Designing a small helical binder for the ribosomal silencing factor RsfS

A tryptophan in a loop, next to a serine and close to a histidine, was the landmark of this site on the ribosomal silencing factor RsfS from Spirochaetaceae. Beside it lay a patch of aromatic and leucine side chains. All structures and outcomes here were computed, with each mutation judged from a predicted interface and nothing measured.

The target sequence: MENVVINDVLTLAKEIEGLKGSNTLALNLMEHCSWTSYFIITTCSSNAHLKGVVNEIRGKIHSMGYSIKQNRKNTGDSNWVLLDCGDFIIHLMNDELREYYNLEELWKDSEVVYSSSSNVS

The starting binder, 88 residues long: SLSEEELFELLPNLFRKIIINMEILYKKASEPNPDKKEVKKTIKEIEKLLKEYKKIAKKVEEKKEDVENVTDILKTLFNRSLDFVKSQ

A model of the two together, with the target as the first chain:
């Protein structure tokens, strides 16, 4: 059966790479948690870069038919932004915070559906 | 009092513990006949760890705004875990 969500996740990961997000990774979390089915992590080079990527992909997410569940805080104000799209979650981080919390190590046993270092899986 | 190095090392470890316990909560709540007592214990453990994370995050000077903001990220994820439990 066709998986529309995975295709949308792959499209967003490629869009983020086109916006110069680096070390972009997408994981299948369906066996690990209730929050989401997929998880995208990318590294942005600055707070300004992170804000720019967030602004660009918000429009893309909406055009794909997803809504972003917002908390009370402005999502573009920090060096780690979480975009909760329901069926997937996007983490945009600077390099220091990504290494410090080491998110990808937590789910290293999960299926990798996209990796910037290997697009031909 | 703890050194800056010791505080720095505590936050990622607490973050990982919190995420792991959310995964445990998901698995326990997904069982066909969930043990309500065990589900409640796991929720309380996550709440305890979140309080500890928040307390230590206020003491960390390096990346202070960023590490304090992670509390909101963790609460967002925890709220989704609680919504799942409620739907069971």
């Amino acid at each position: 059966m066709e998986n529309v969500v995975i295709n949308d996740v792959l499209t967003l990961a490629k869009e983020i790479e086109g916006l110069k997000g680096s070390n972009t990774l997408a994981l299948n979390l369906m066996e690990h948690c209730s929050w989401t089915s997929y998880f995208i992590i990318t590294t942005c080079s600055s707070n300004a870069h992170l804000k720019g990527v967030v602004n660009e992909i918000r429009g893309k997410i909406h055009s794909m038919g997803y809504s972003i569940k917002q908390n009370r805080k402005n999502t573009g104000d920090s060096n780690w932004v979480l975009l909760d799209c329901g069926d997937f979650i996007i983490h945009l981080m600077n390099d220091e915070l990504r290494e410090y919390y080491n998110l990808e190590e937590l789910w290293k046993d999960s299926e990798v559906v996209y990796s910037s270092s290997s697009n031909v899986s | 009092s703890l050194s800056e190095e010791e505080l720095f090392e505590l936050l990622p470890n607490l973050f990982r513990k919190i995420i792991i316990n959310m995964e445990i909560l998901y698995k326990k709540a997904s069982e066909p006949n969930p043990d309500k007592k065990e589900v409640k214990k796991t929720i309380k453990e996550i709440e305890k760890l979140l309080k500890e994370y928040k307390k230590i995050a206020k003491k960390v000077e390096e990346k202070k705004e960023d590490v304090e903001n992670v509390t909101d990220i963790l609460k967002t994820l925890f709220n989704r875990s609680l919504d799942f439990v409620k739907s069971q």

The binder's first and third helices ran from the target's Tyr100 and Tyr101, past Trp80, to the loop carrying Trp35. Each mutant was made from the best design so far, the incumbent, and compared with it.

F15Q came out far behind in the prediction. In the binder's first helix, Phe15 had nestled among the target's Trp80, Tyr101, Leu103 and Leu106, whereas the glutamine mutant could not be docked with confidence. A polar amide was presumably a poor substitute for a ring in such greasy surroundings.

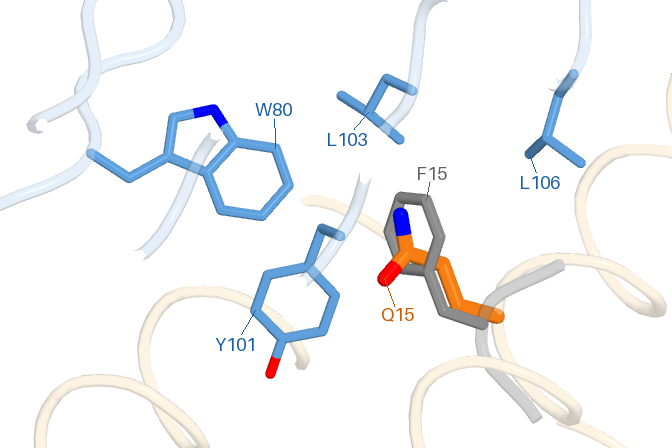
F15Q with the target's Trp80, Tyr101, Leu103 and Leu106, showing the old side chain in gray, the new in orange and the target in blue. Only one of the repeated predictions is pictured each time, with dashes for its possible hydrogen bonds; the discussion ignores those that don't recur across predictions.

Y26D with F84L was computed to be strongly favorable, and the pair became part of the incumbent. In the first helix, Tyr26 had lain against the target's His32, Cys33 and Ser34, while Asp26 hydrogen-bonded to both the side chain and backbone of Ser34. In the third, Leu84 only grazed that serine, on which Phe84 had rested. Binder Glu23 also gained a hydrogen bond to the target's Trp107. A short carboxylate plausibly suited the loop's donors, though neither mutation was tested alone.

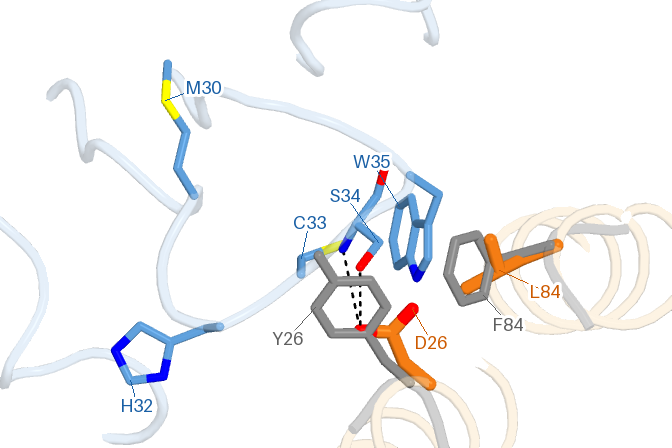
Y26D and F84L beside the target's His32, Cys33, Ser34 and Trp35.

The calculation heavily disfavored V70F. Like the valine, this third-helix phenylalanine touched the target's Trp80 and Tyr101, but binder Phe15 lost Trp80, and binder Phe8 and Pro12 lost interactions with the target's Tyr100. The larger ring seemed to crowd the first helix out of position.

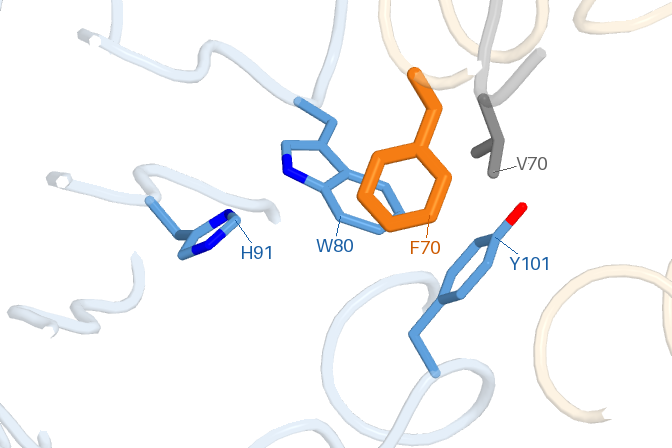
V70F with the target's Trp80, His91 and Tyr101.

I19A with D26E came out behind. Alanine kept the target's Leu106 but no longer reached Trp107, and glutamate kept the hydrogen bond to the side chain of Ser34 but lost the one to its backbone. Either the shorter hydrophobe or the longer acid could have been responsible.

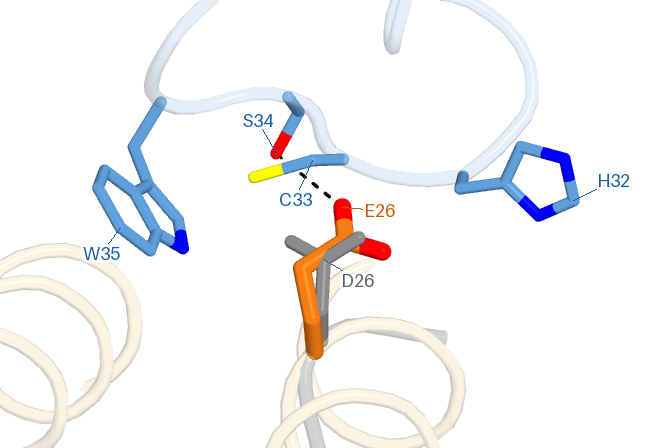
D26E beside the target's His32, Cys33, Ser34 and Trp35.

V70I with L84I was also unfavorable in the calculation. Binder Ile70 retained the target's Trp80 and Tyr101, and Ile84 made fuller contact with Ser34, but binder Phe8 lost its backbone hydrogen bond to the target's Tyr100.

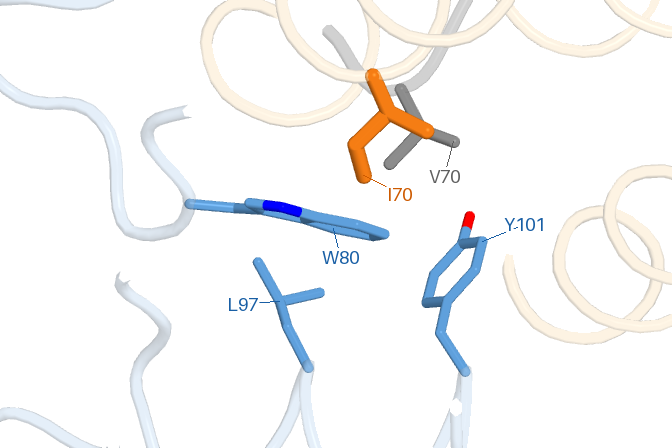
V70I with the target's Trp80, Leu97 and Tyr101.

V70I alone fell behind too, so it could account for the pair's result. Isoleucine added a contact with the target's Leu97, while binder Lys63 left the target's Glu96. Since both larger replacements had lost, position 70 apparently had little room beyond a valine.

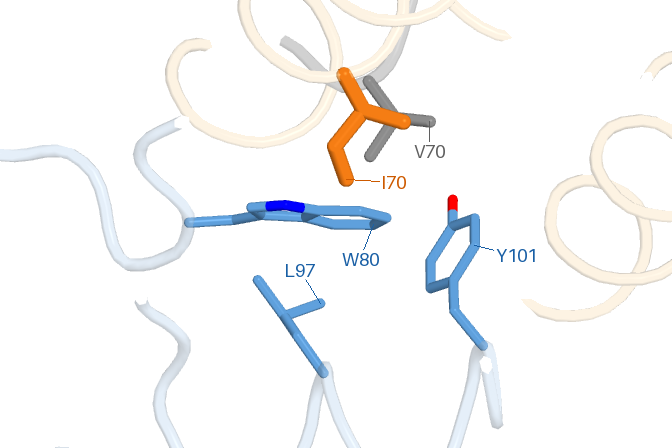
V70I as a single mutation, near the target's Trp80, Leu97 and Tyr101.

F8L came out ahead in the prediction and was carried forward. Early in the first helix, leucine preserved the backbone hydrogen bond to the target's Tyr100 but gave up the ring's packing there. Binder Lys63 now touched Tyr100, and binder Asp26 touched Cys33. These small shifts did not clearly explain the gain.

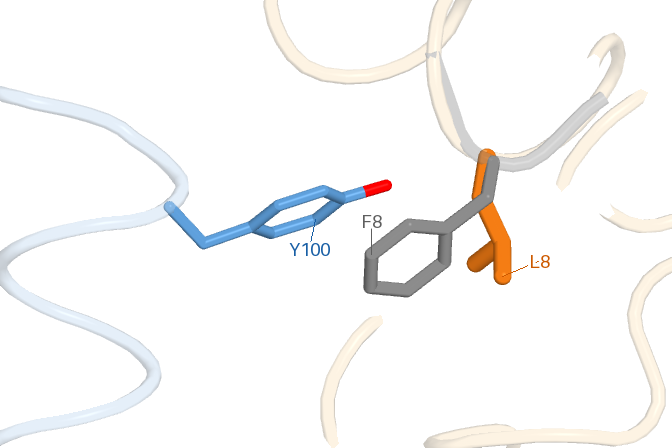
F8L next to the target's Tyr100.

N69A with L77W, both in the third helix, was computed to be very unfavorable. Alanine lost the asparagine's faint contact with the target's Ser78. Tryptophan kept the leucine's partners, Trp35 and Leu82, and extended to Phe39 and His91, while binder Phe15 lost the target's Leu106. The indole may have wedged the surfaces apart, though its effect was not isolated.

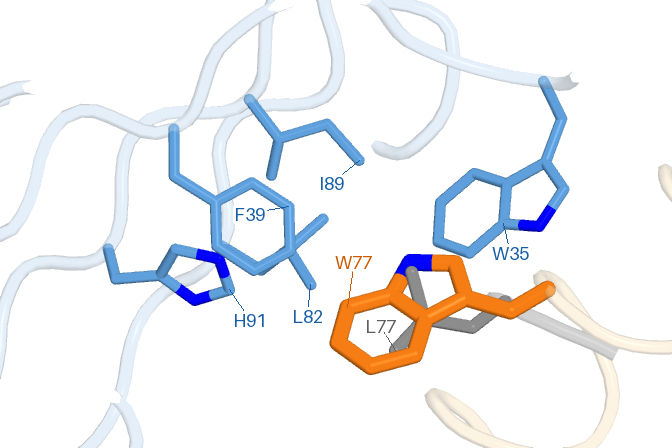
L77W among the target's Trp35, Phe39, Leu82, Ile89 and His91.

L77F with R80N was disfavored by the calculation. Binder Phe77 likewise reached the target's Phe39 and His91. Further along the helix, Asn80 replaced the arginine's salt bridge to the target's Asp84 with hydrogen bonds to that residue and the target's Lys69. Added bulk, lost charge or both might have been the cost.

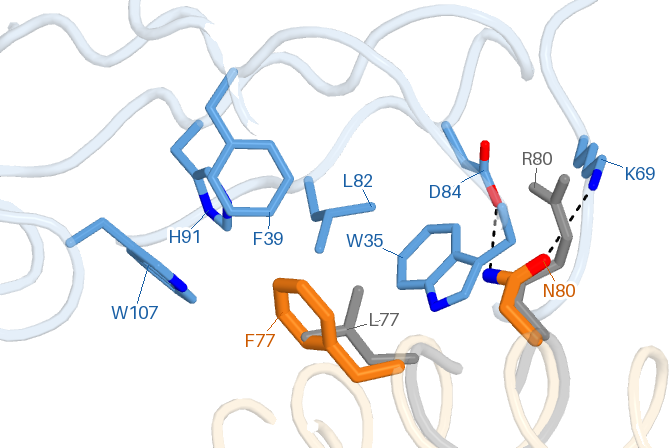
L77F and R80N with the target's Trp35, Phe39, Lys69, Leu82, Asp84 and His91.

L77M left the prediction about level, and leucine stayed. Methionine held on to the target's Trp35 but not Leu82, suggesting that a flexible hydrophobe of similar size was enough.

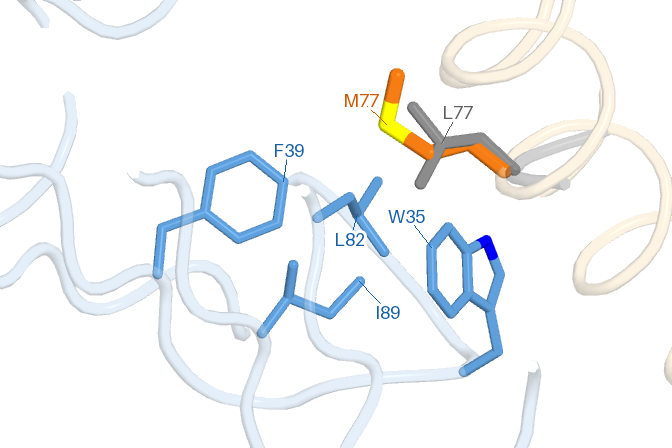
L77M near the target's Trp35, Phe39, Leu82 and Ile89.

S30N with L84F was favored by the calculation, giving a new incumbent. In the first helix, Asn30 hydrogen-bonded to the target's Ser34, which the serine had only brushed. The restored binder Phe84 covered both Ser34 and Trp35. Binder Met22 and Ser81 also settled against Trp35, although the hydrogen bonds from Ser81 to Trp35 and from binder Glu23 to Trp107 disappeared. Closer enclosure of the loop was a plausible benefit, and the result cast doubt on F84L having driven the earlier gain.

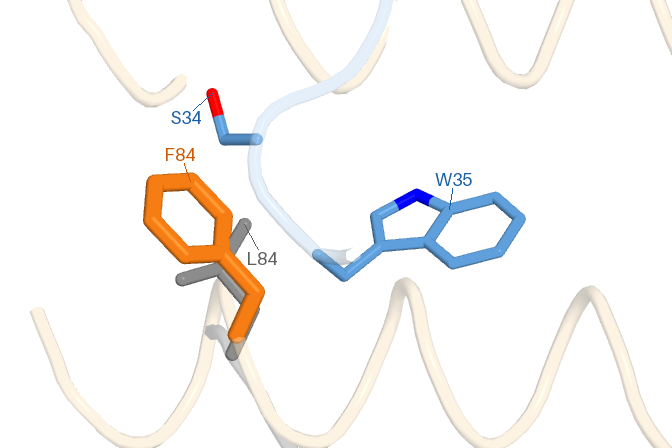
L84F beside the target's Ser34 and Trp35.

L8Y with T76I made no clear computed difference and was not kept. Binder Tyr8 put a ring back against the target's Tyr100, while Ile76, in the third helix, traded the threonine's contact with the target's Leu82 for Asn71 and Arg72.

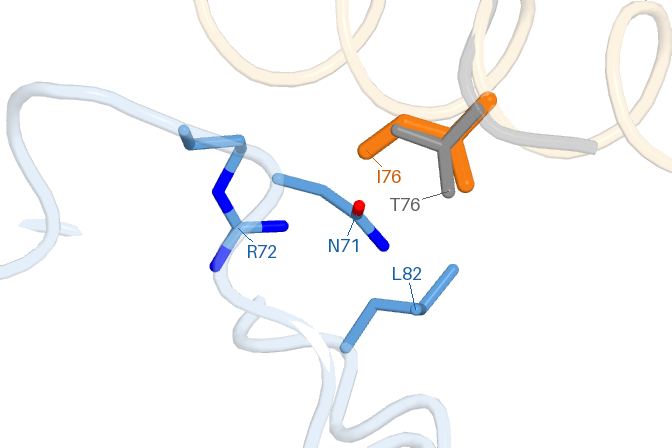
T76I with the target's Asn71, Arg72 and Leu82.

L8Y by itself also tied with the incumbent. It kept the backbone hydrogen bond and added packing against the target's Tyr100, but binder Lys63 lost Tyr100 and Glu96, and binder Glu62 moved away from the like charge of Glu96. These shifts may have canceled. Evidently a ring at position 8 was not harmful in itself.

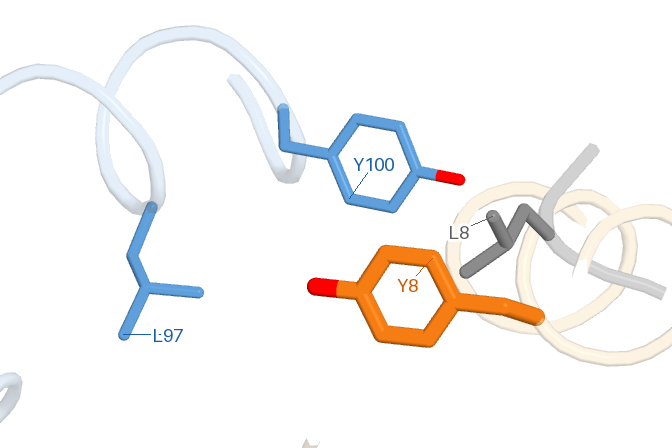
L8Y near the target's Leu97 and Tyr100.

K27A came out behind in the prediction. Neither side chain at this first-helix position made lasting contact with the target, but binder Glu23 lost its hydrogen bond to the target's His32. The lysine, a helical turn away, may have helped orient that glutamate.

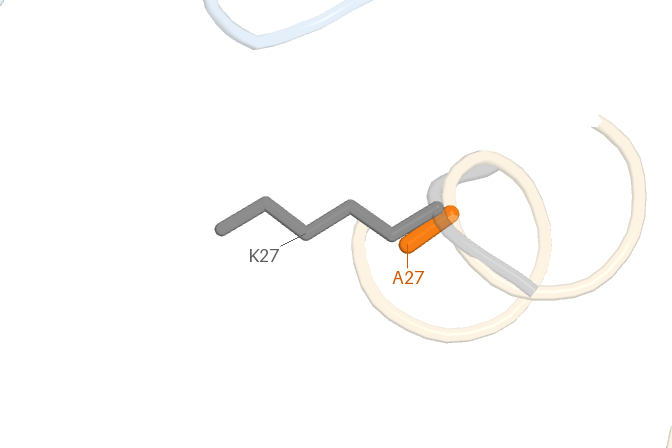
K27A, with no target residue close enough to be drawn.

R80K was computed to be roughly neutral, so arginine remained. Lysine lost the hydrogen bonds to the target's backbone at Trp35 and Gly86, but kept the Asp84 salt bridge and the Trp35 packing, and also touched Ile89. A positive charge on a long stem seemed sufficient.

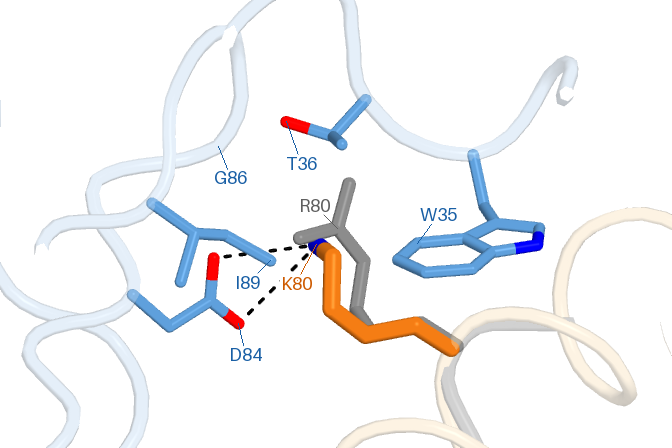
R80K with the target's Trp35, Asp84, Gly86 and Ile89.

L8Y with Y53F came out neither ahead nor behind. Binder Tyr8 behaved as before. In the second helix, Phe53 lacked the hydroxyl that had bonded to the target's Tyr101 and scarcely met it, so that bond appeared dispensable.

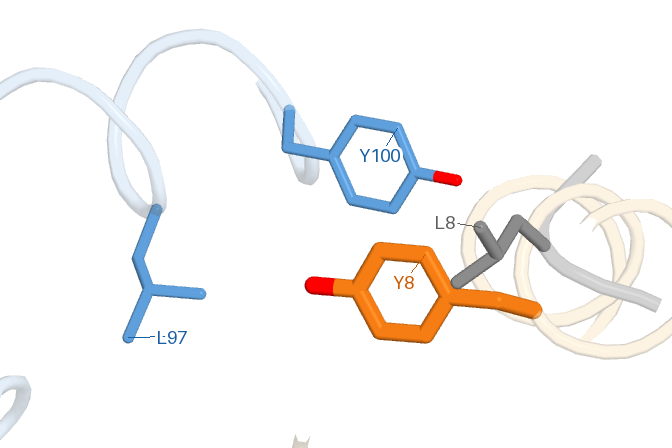
L8Y beside the target's Leu97 and Tyr100.

Y53F with R80K also finished about even in the calculation. The bond to the target's Tyr101 was again missing, and binder Lys80 kept the salt bridge while approaching the target's positively charged Lys69. Binder Glu23 switched its hydrogen bond from His32 to Trp107, so the His32 bond was not always required.

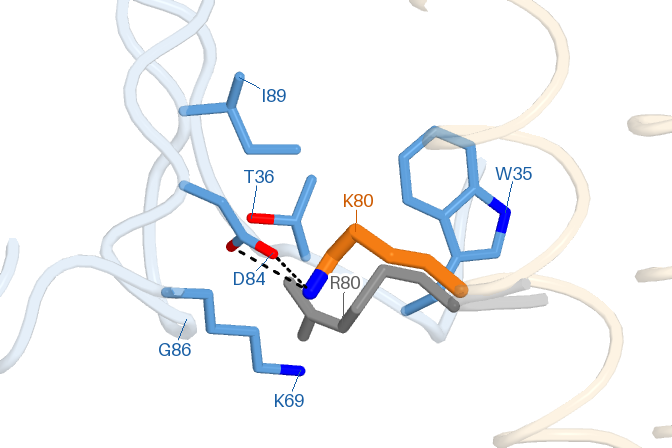
R80K with the target's Trp35, Lys69, Asp84, Gly86 and Ile89.

L77M, retried on the newer incumbent, was again neutral in the prediction. As before, methionine kept the target's Trp35 and let go of Leu82.

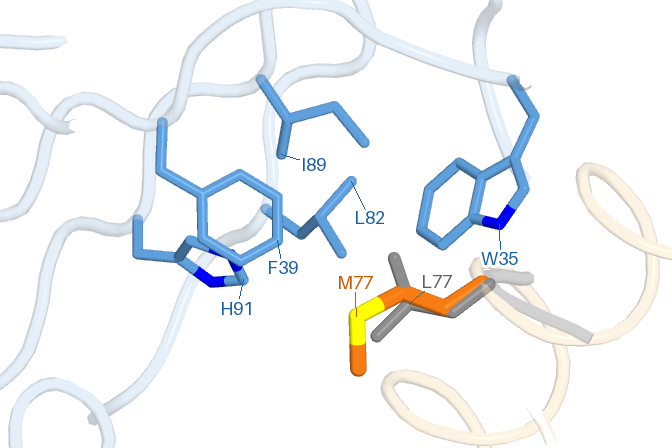
L77M among the target's Trp35, Phe39, Leu82, Ile89 and His91.

L8Y with R80K brought no appreciable computed change and was set aside. Tyrosine leaned on the target's Tyr100 and lysine paired with the target's Asp84, just as they had separately.

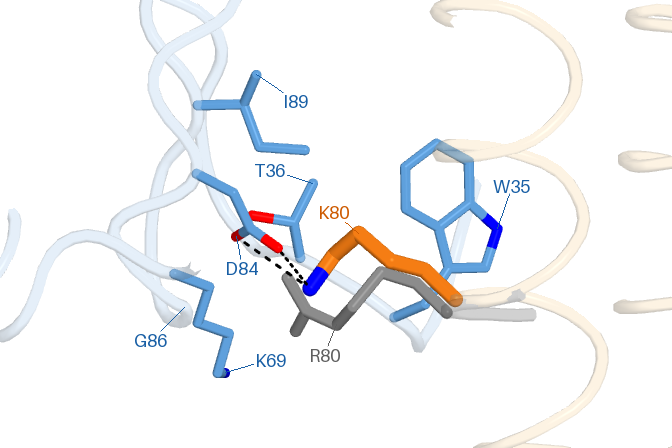
R80K near the target's Trp35, Thr36, Asp84, Gly86 and Ile89.

The best design overall was therefore the incumbent produced by S30N with L84F. It differed from the start by F8L, Y26D and S30N, position 84 having returned to phenylalanine. It came out far ahead of the start, with a confidently predicted interface.

Its sequence: SLSEEELLELLPNLFRKIIINMEILDKKANEPNPDKKEVKKTIKEIEKLLKEYKKIAKKVEEKKEDVENVTDILKTLFNRSLDFVKSQ

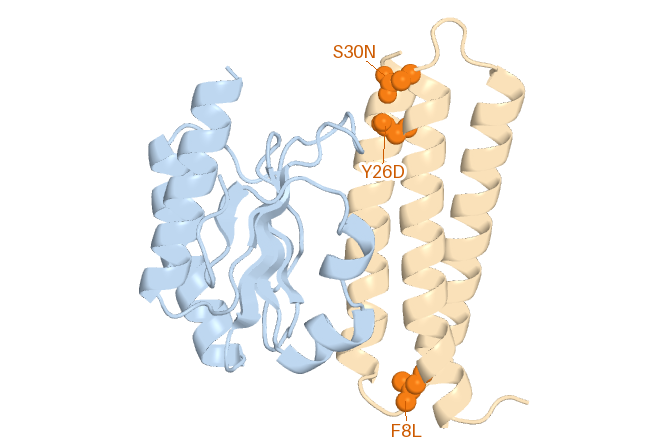
The whole final complex, with the target in pale blue, the binder in pale orange and side chains that differ from the start as orange spheres.

For this target, the predictions favored a hydrophobic center with closely matched sizes: binder Phe15 among the target's Trp80, Tyr101, Leu103 and Leu106, a small valine at binder position 70, and leucine or methionine at 77 against the target's Trp35. At the Ser34 loop they favored short polar partners, binder Asp26 and Asn30, with Phe84 alongside, although these were tested only in pairs, as was Ile19 facing the target's Trp107. Arginine or lysine served at binder position 80 opposite the target's Asp84, leucine or tyrosine served at 8, and Lys27 was worth keeping despite making no steady contact. The calculations argued against glutamine at binder position 15 and larger side chains at 70 and, less conclusively, against aromatic rings at 77, shortening 19, lengthening 26 or removing the charge at 80.